# A nanobody against a RelE/ParE family toxin

The target was a type II toxin-antitoxin system RelE/ParE family toxin from Bacillota.

Target sequence: MRYSVSVSDLAYEQYDKFLDYIYHTLLNPQAADSLMQDFDATIGILGMQAESFGYCKSEHLRKQGFHKIHFKRHRYLFVYRVKQDSVIVEGMYHELQDYENAIG

Starting nanobody, numbered sequentially along the chain: EVQVVESGGGLVQPGGSLRLSCAASGFTSPPDYISYGWYRQAPGNQHERVAIIYGNDGIRYPDSVKGRFTISRDNAKNTGYLQMNSLKSEDTAVYYCAAIDQGGTITYYWGQGTQVTVSS

All structures and binding changes described here were predicted by computation, not observed in an experiment.

## The CDR3 strand

The first candidate changed the binder's isoleucine 106 to tryptophan. Ile106, in CDR3, made a backbone hydrogen bond with the target's Val7 and rested against its Tyr12. Relative to the starting design, predicted binding deteriorated sharply. The variant could not be placed reliably on the target, so there were no new contacts to read, but the indole may have been too bulky beside Tyr12.

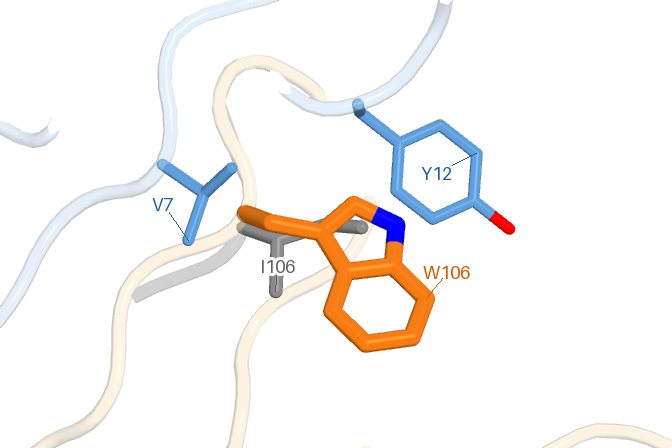
Isoleucine 106 (gray) to tryptophan (orange), with the target's Val7 and Tyr12 in blue. Throughout, dashed lines are the polar contacts of just the one model drawn; a bond that most other predictions lack is treated as absent in the text.

The next candidate took the same Tyr12 contact and changed isoleucine 106 to phenylalanine. With phenylalanine in place, predicted binding fell steeply. Again no dependable complex emerged, which suggested that even a smaller rigid ring fitted poorly here.

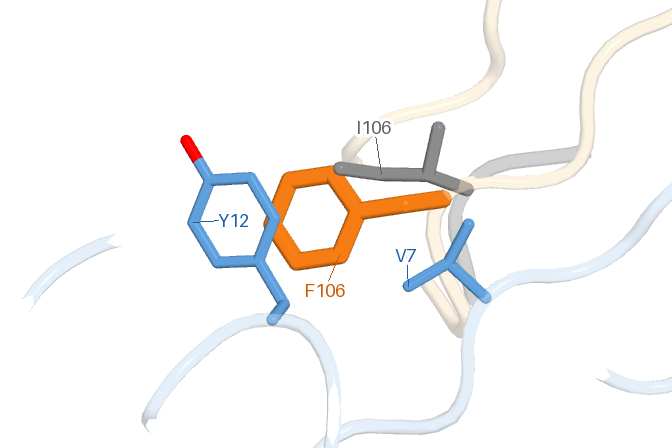
Isoleucine 106 to phenylalanine, beside the target's Val7 and Tyr12.

One residue along, threonine 107 to leucine replaced a side chain that both hydrogen-bonded to the target's Ser6 and lay against it. In the prediction, this appeared to compromise binding severely, and the binding mode became uncertain. Leucine lacks both the hydroxyl and the beta branch that favors an extended strand, and either loss could have mattered.

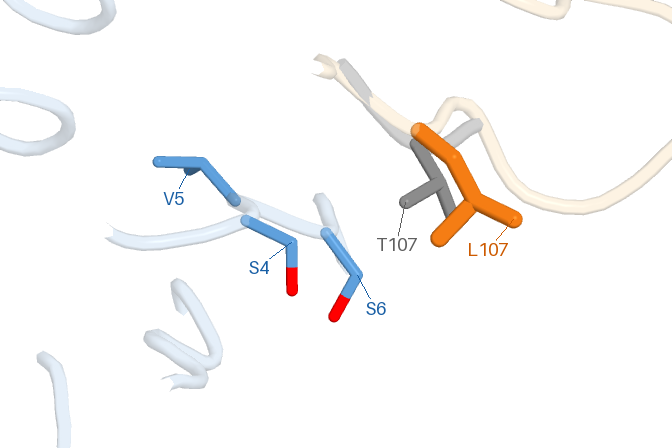
Threonine 107 to leucine, with the target's Ser4, Val5 and Ser6.

Tyrosine 108 to isoleucine altered a residue that bridged a strand and a helix of the target. Its backbone paired with Val5, while its side chain hydrogen-bonded to Asp40 and leaned on Ile43. Against the start, still the current lead, computed binding was far weaker. No trustworthy pose was found. Isoleucine has no side-chain donor for Asp40 and probably lacked the reach to span the same gap.

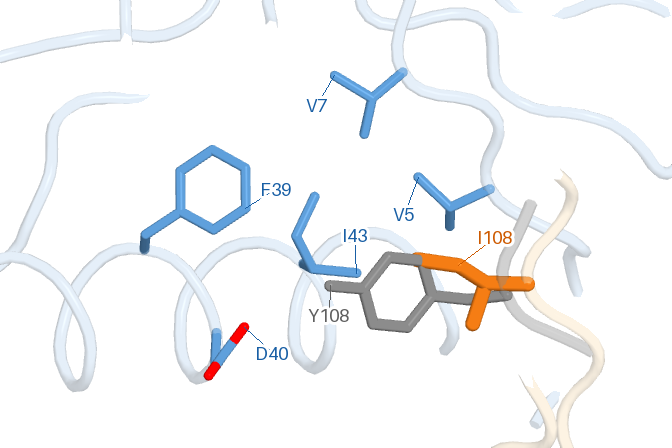
Tyrosine 108 to isoleucine, laid onto the earlier pose, with the target's Val5, Asp40 and Ile43.

Isoleucine 106 to serine put a small polar group where the binder had touched the target's Tyr12. With serine there, modelled binding dropped heavily, and the complex was poorly defined. Excess bulk could not explain this loss, so the position probably also needed enough hydrocarbon to cover the target's ring.

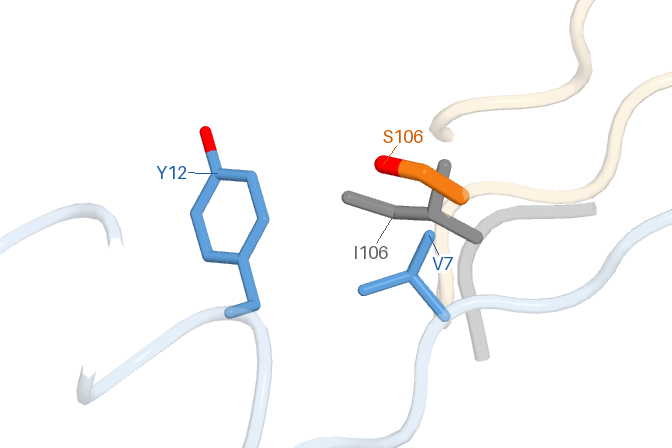
Isoleucine 106 to serine, near the target's Val7 and Tyr12.

Tyrosine 108 to phenylalanine kept the ring that met the target's Ile43 and removed the hydroxyl that bonded to Asp40. The mutation appeared to cost a great deal of predicted binding, leaving no convincing pose. Since only one oxygen had gone, the hydrogen bond to Asp40 looked like an important anchor.

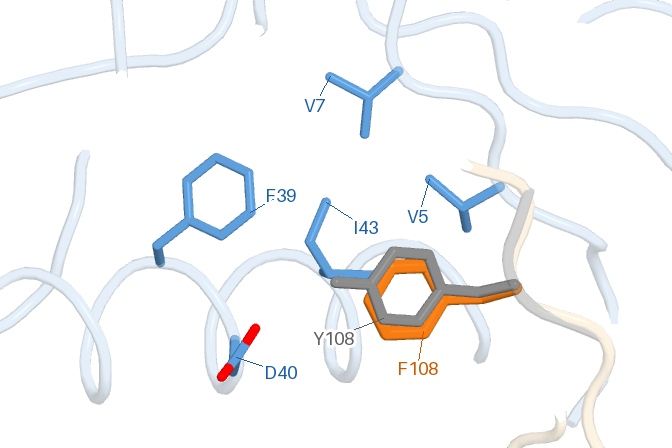
Tyrosine 108 to phenylalanine, superposed on the earlier pose, with the target's Val5, Asp40 and Ile43.

## CDR2, CDR1 and the Ser6 contact

In CDR2, arginine 60 to glycine removed a side chain that formed a salt bridge with the target's Asp33. Relative to the current lead, predicted binding was about unchanged, and the mutation was not kept. Gly60 made no lasting contact. The bridge had apparently contributed little on balance, as is common for ion pairs that compete with water.

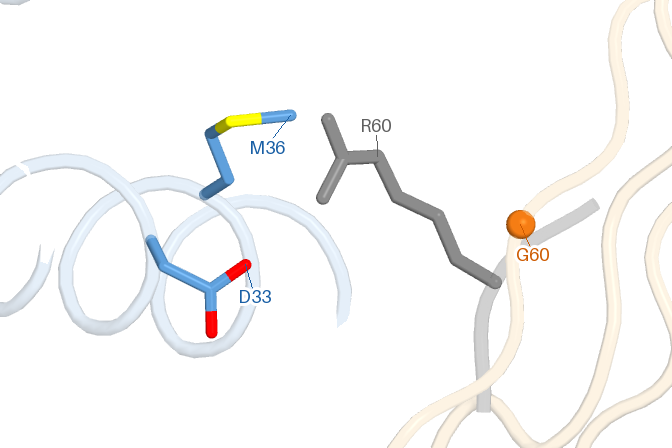
Arginine 60 to glycine, with the target's Asp33 and Met36.

Back in CDR3, threonine 107 to tryptophan exchanged the partner of the target's Ser6 for a large aromatic group. With tryptophan in place, predicted binding fell, though less than with leucine, and the nanobody's placement was unresolved. Size alone therefore seemed a poorer explanation than the loss of threonine's own bonding and shape.

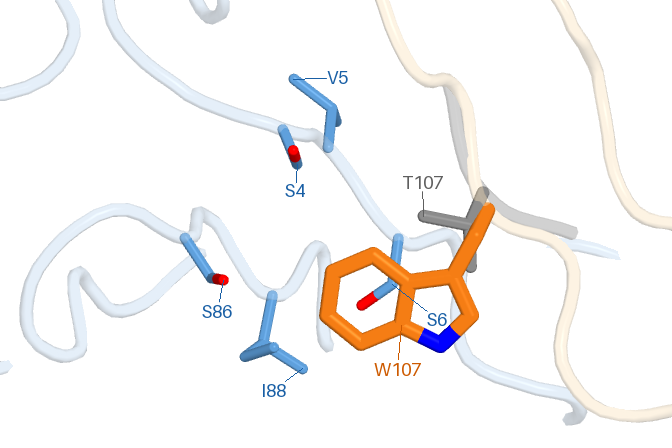
Threonine 107 to tryptophan, with the target's Ser4, Val5, Ser6, Ser86 and Ile88.

Tyrosine 54 to lysine changed a CDR2 residue that had no steady contact with the target. It appeared to boost predicted binding, and this candidate became the current lead. Lys54 had no steady partner in this model either, so contacts did not explain the gain. A positive charge may have suited the acidic target surface around Asp33 and Asp40.

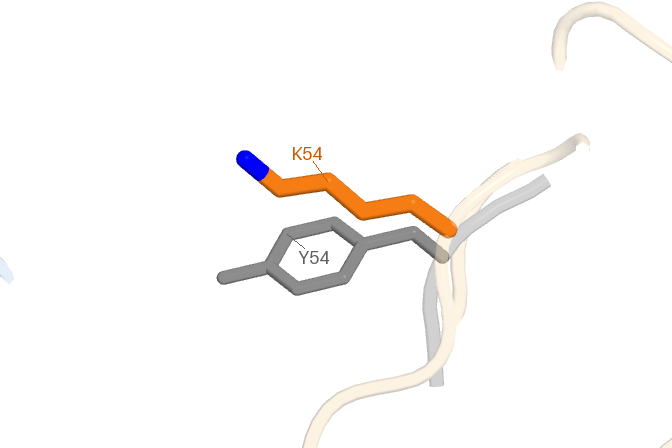
Tyrosine 54 to lysine, with no target residue close enough to be drawn.

Two CDR1 mutations were then added together, proline 31 to glycine and tyrosine 33 to glycine. Neither old residue touched the target consistently. Relative to the current lead, computed binding improved, and both were carried forward with Lys54.

The glycines made no stable contacts, but the interface shifted elsewhere. The binder's Ile52 settled against the target's Asp40 and its Arg60 against Met36, while its framework Arg49 lost a salt bridge to Asp40. A more flexible CDR1 may have let CDR2 sit closer, although neither mutation could be credited alone.

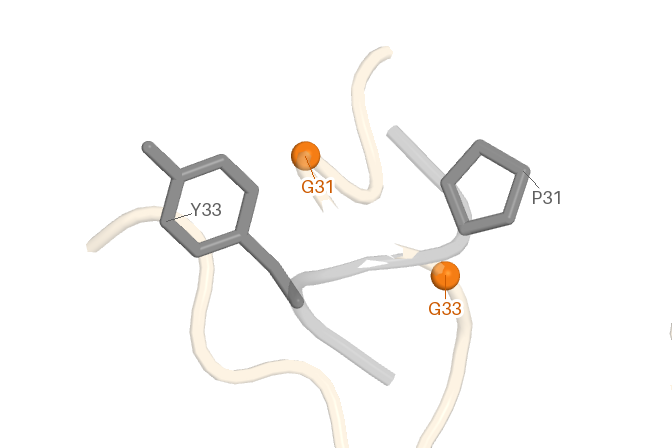
Proline 31 to glycine and tyrosine 33 to glycine, with the old binder laid onto the new pose and no target residue near enough to draw.

Threonine 107 to leucine came up again on this new background, where the threonine still bonded to the target's Ser6. With leucine in place, predicted binding fell far below that of the current lead, and no reliable pose remained. The changes in the other loops had evidently not made this position more forgiving.

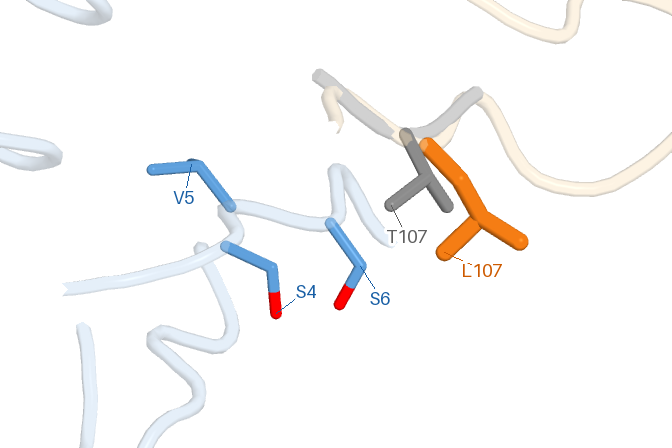
Threonine 107 to leucine, alongside the target's Ser4, Val5 and Ser6.

Arginine 60 to leucine replaced a residue that by now touched the target's Met36 as well as Asp33. In the model, this appeared to weaken binding greatly. Leu60 held neither contact. In the binder's framework, Tyr39 lost its hydrogen bond to the target's Asp40 backbone and its contact with Gly44. The binder's Arg49 left Gln37 and regained its bridge to Asp40, and its Gln46 came against the target's Lys72. Because glycine had been tolerated earlier, this rearrangement seemed a likelier cause than the missing charge.

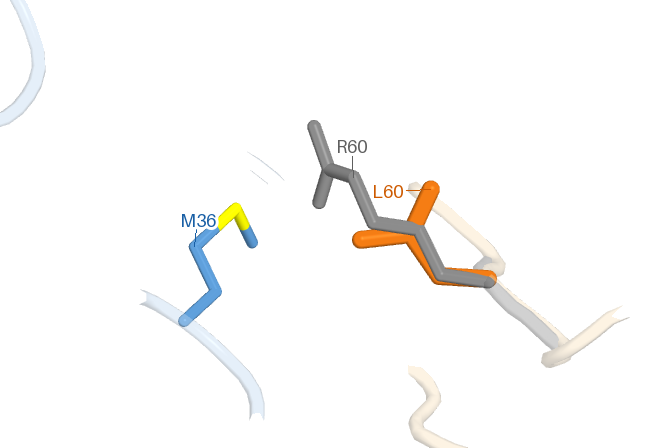
Arginine 60 to leucine, with the old binder laid onto the new pose beside the target's Met36.

## Across the target's strand and helix

The next candidate combined threonine 107 to serine with tyrosine 108 to histidine. The threonine had engaged the target's Ser6, and the tyrosine its Val5, Asp40 and Ile43. Against the current lead, predicted binding deteriorated severely, with no well-defined complex. Both replacements can form hydrogen bonds, but serine lacks the beta branch and histidine may have fallen short of Asp40. Their effects could not be separated.

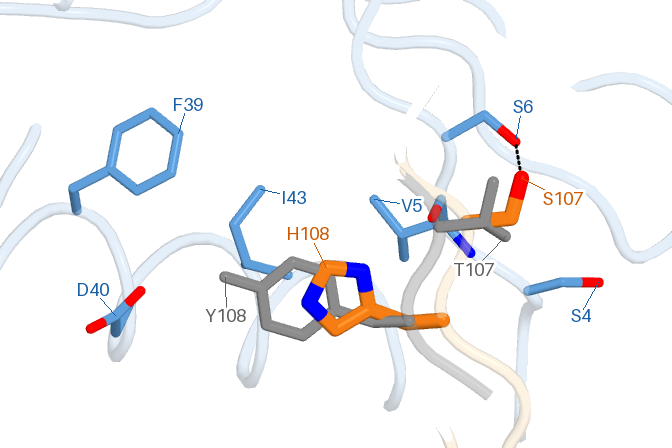
Threonine 107 to serine and tyrosine 108 to histidine, with the target's Val5, Ser6, Asp40 and Ile43.

Lysine 54 to asparagine was paired with threonine 107 to leucine. In the current lead, Lys54 had come to form a salt bridge with the target's Asp40, while Thr107 held Ser6. With both mutations in place, modelled binding dropped steeply and the pose was indeterminate. Leucine alone had already produced a loss of that order, so this said little about asparagine.

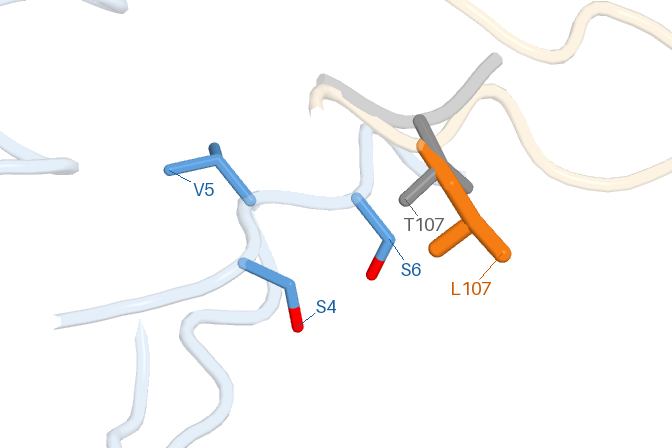
Threonine 107 to leucine, shown with the target's Ser4, Val5 and Ser6.

Isoleucine 52 to valine in CDR2 came together with threonine 105 to isoleucine in CDR3. Ile52 lay against the target's Asp40, whereas Thr105 only grazed Ser6, Val7 and Asp9. The pair appeared to compromise predicted binding. Val52 no longer held Asp40, Ile105 remained peripheral, and the binder's Arg49 recovered its salt bridge to Asp40. Shortening residue 52 offered a plausible explanation, but a cost from the more hydrophobic residue 105 could not be excluded.

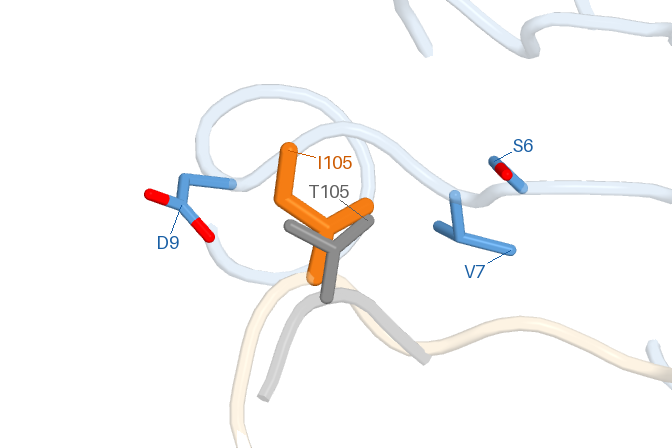
Threonine 105 to isoleucine, near the target's Ser6, Val7 and Asp9.

Arginine 60 to serine shortened the CDR2 side chain that reached the target's Asp33 and Met36. Relative to the current lead, computed binding improved, and this candidate took its place. Ser60 merely brushed the target's Gln37, so new contacts did not account for the gain. Taken with glycine and leucine, the result suggested that a small, easily hydrated residue suited this spot better than a larger hydrophobic one.

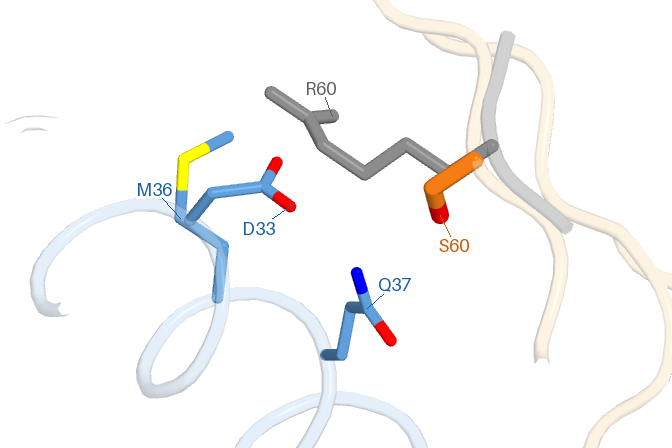
Arginine 60 to serine, with the target's Asp33, Met36 and Gln37.

## CDR3 beside the target's Tyr12 and Ser6

On the Ser60 background, isoleucine 106 to arginine brought a charge to the residue that paired with the target's Val7 and touched Tyr12. With arginine in place, predicted binding stayed about level, and isoleucine was retained. Arg106 preserved both contacts and added a salt bridge to the target's Asp9. Its flexible hydrocarbon stem probably covered Tyr12 in a way that serine and the rigid rings could not, while the cost of desolvating and ordering it may have offset the new bridge.

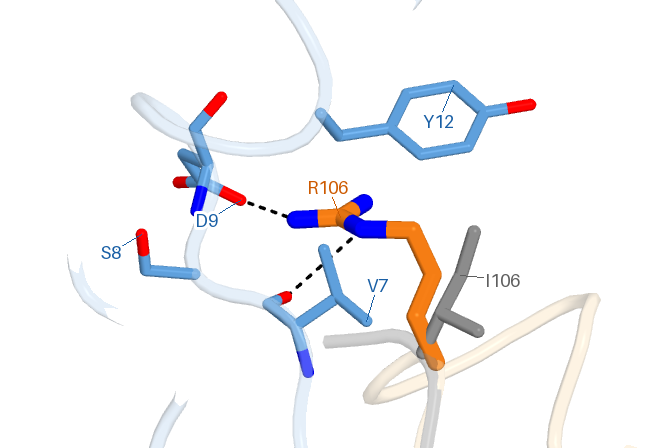
Isoleucine 106 to arginine, with the target's Val7, Ser8, Asp9 and Tyr12.

Threonine 107 to arginine placed the same side chain on the hydrogen-bond partner of the target's Ser6. In the prediction, it appeared to weaken binding. Arg107 still lay against Ser6 but made no hydrogen bond to it. Nearby, the binder's Trp110 lost its bond to the target's Tyr3 backbone and its contact with Gly44, leaning instead on Tyr3, Ser4 and Val5. Threonine may thus have helped to align the neighboring residues as well.

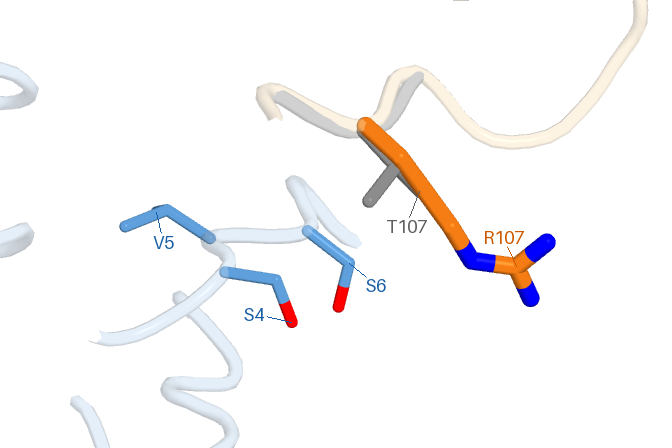
Threonine 107 to arginine, beside the target's Ser4, Val5 and Ser6.

Isoleucine 106 to methionine and threonine 107 to tyrosine together changed the residues facing the target's Val7, Tyr12 and Ser6. Compared with the current lead, predicted binding deteriorated sharply, and the nanobody could not be placed with any certainty. The loss agreed with every other replacement of Thr107, but methionine was never tried alone and its share remained unknown.

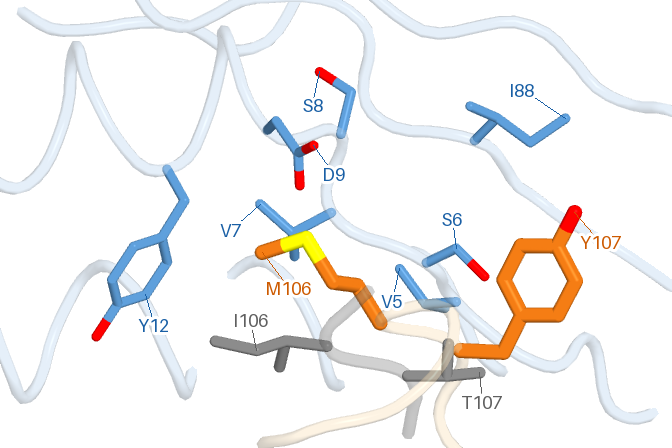
Isoleucine 106 to methionine and threonine 107 to tyrosine, laid onto the earlier pose, with the target's Ser6, Val7, Asp9 and Tyr12.

## The whole interface

The best design carried tyrosine 54 to lysine, proline 31 to glycine, tyrosine 33 to glycine and arginine 60 to serine. It was predicted to bind far better than the start, and its interface was modelled with confidence.

Final sequence: EVQVVESGGGLVQPGGSLRLSCAASGFTSPGDGISYGWYRQAPGNQHERVAIIKGNDGISYPDSVKGRFTISRDNAKNTGYLQMNSLKSEDTAVYYCAAIDQGGTITYYWGQGTQVTVSS

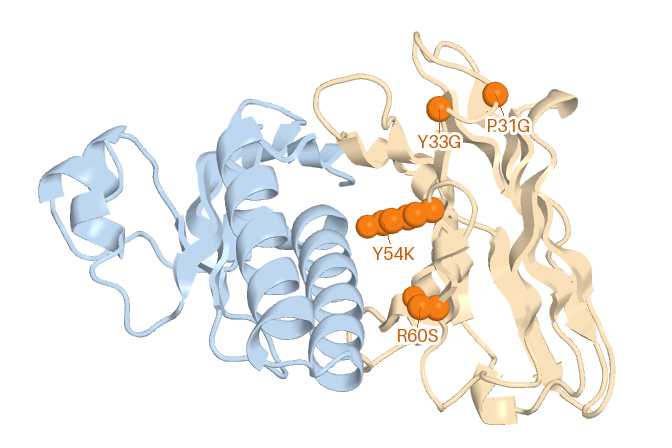
The final complex, with the target in pale blue, the binder in pale orange and the side chains that differ from the start as orange spheres.

Above all, the predictions favored a CDR3 that paired its backbone with the target's strand at Val5 and Val7. Binder position 106 did best with a sizeable, non-aromatic side chain against Tyr12, either isoleucine or, in the one background tried, arginine. Position 107 favored threonine, hydrogen-bonded to Ser6, and position 108 favored tyrosine, with its ring on Ile43 and its hydroxyl on Asp40.

On the target's helix, Asp40 was the focus, also contacted by the binder's Tyr39, Arg49, Ile52 and Lys54. The preferred CDR2 had lysine at 54, a small polar residue at 60 and, less certainly, isoleucine at 52, accompanied by the pair of glycines in CDR1. The binder's Trp110 covered the target's Ile43, Gly44 and Gly47, and its His47 met Met48, although these framework residues were never varied.

The predictions argued against aromatic rings or serine at 106, any of the tested replacements at 107 or 108, and leucine at 60. They also gave little reason to pursue salt bridges for their own sake: the one to the target's Asp33 was dispensable, and the one to Asp9 brought no net gain.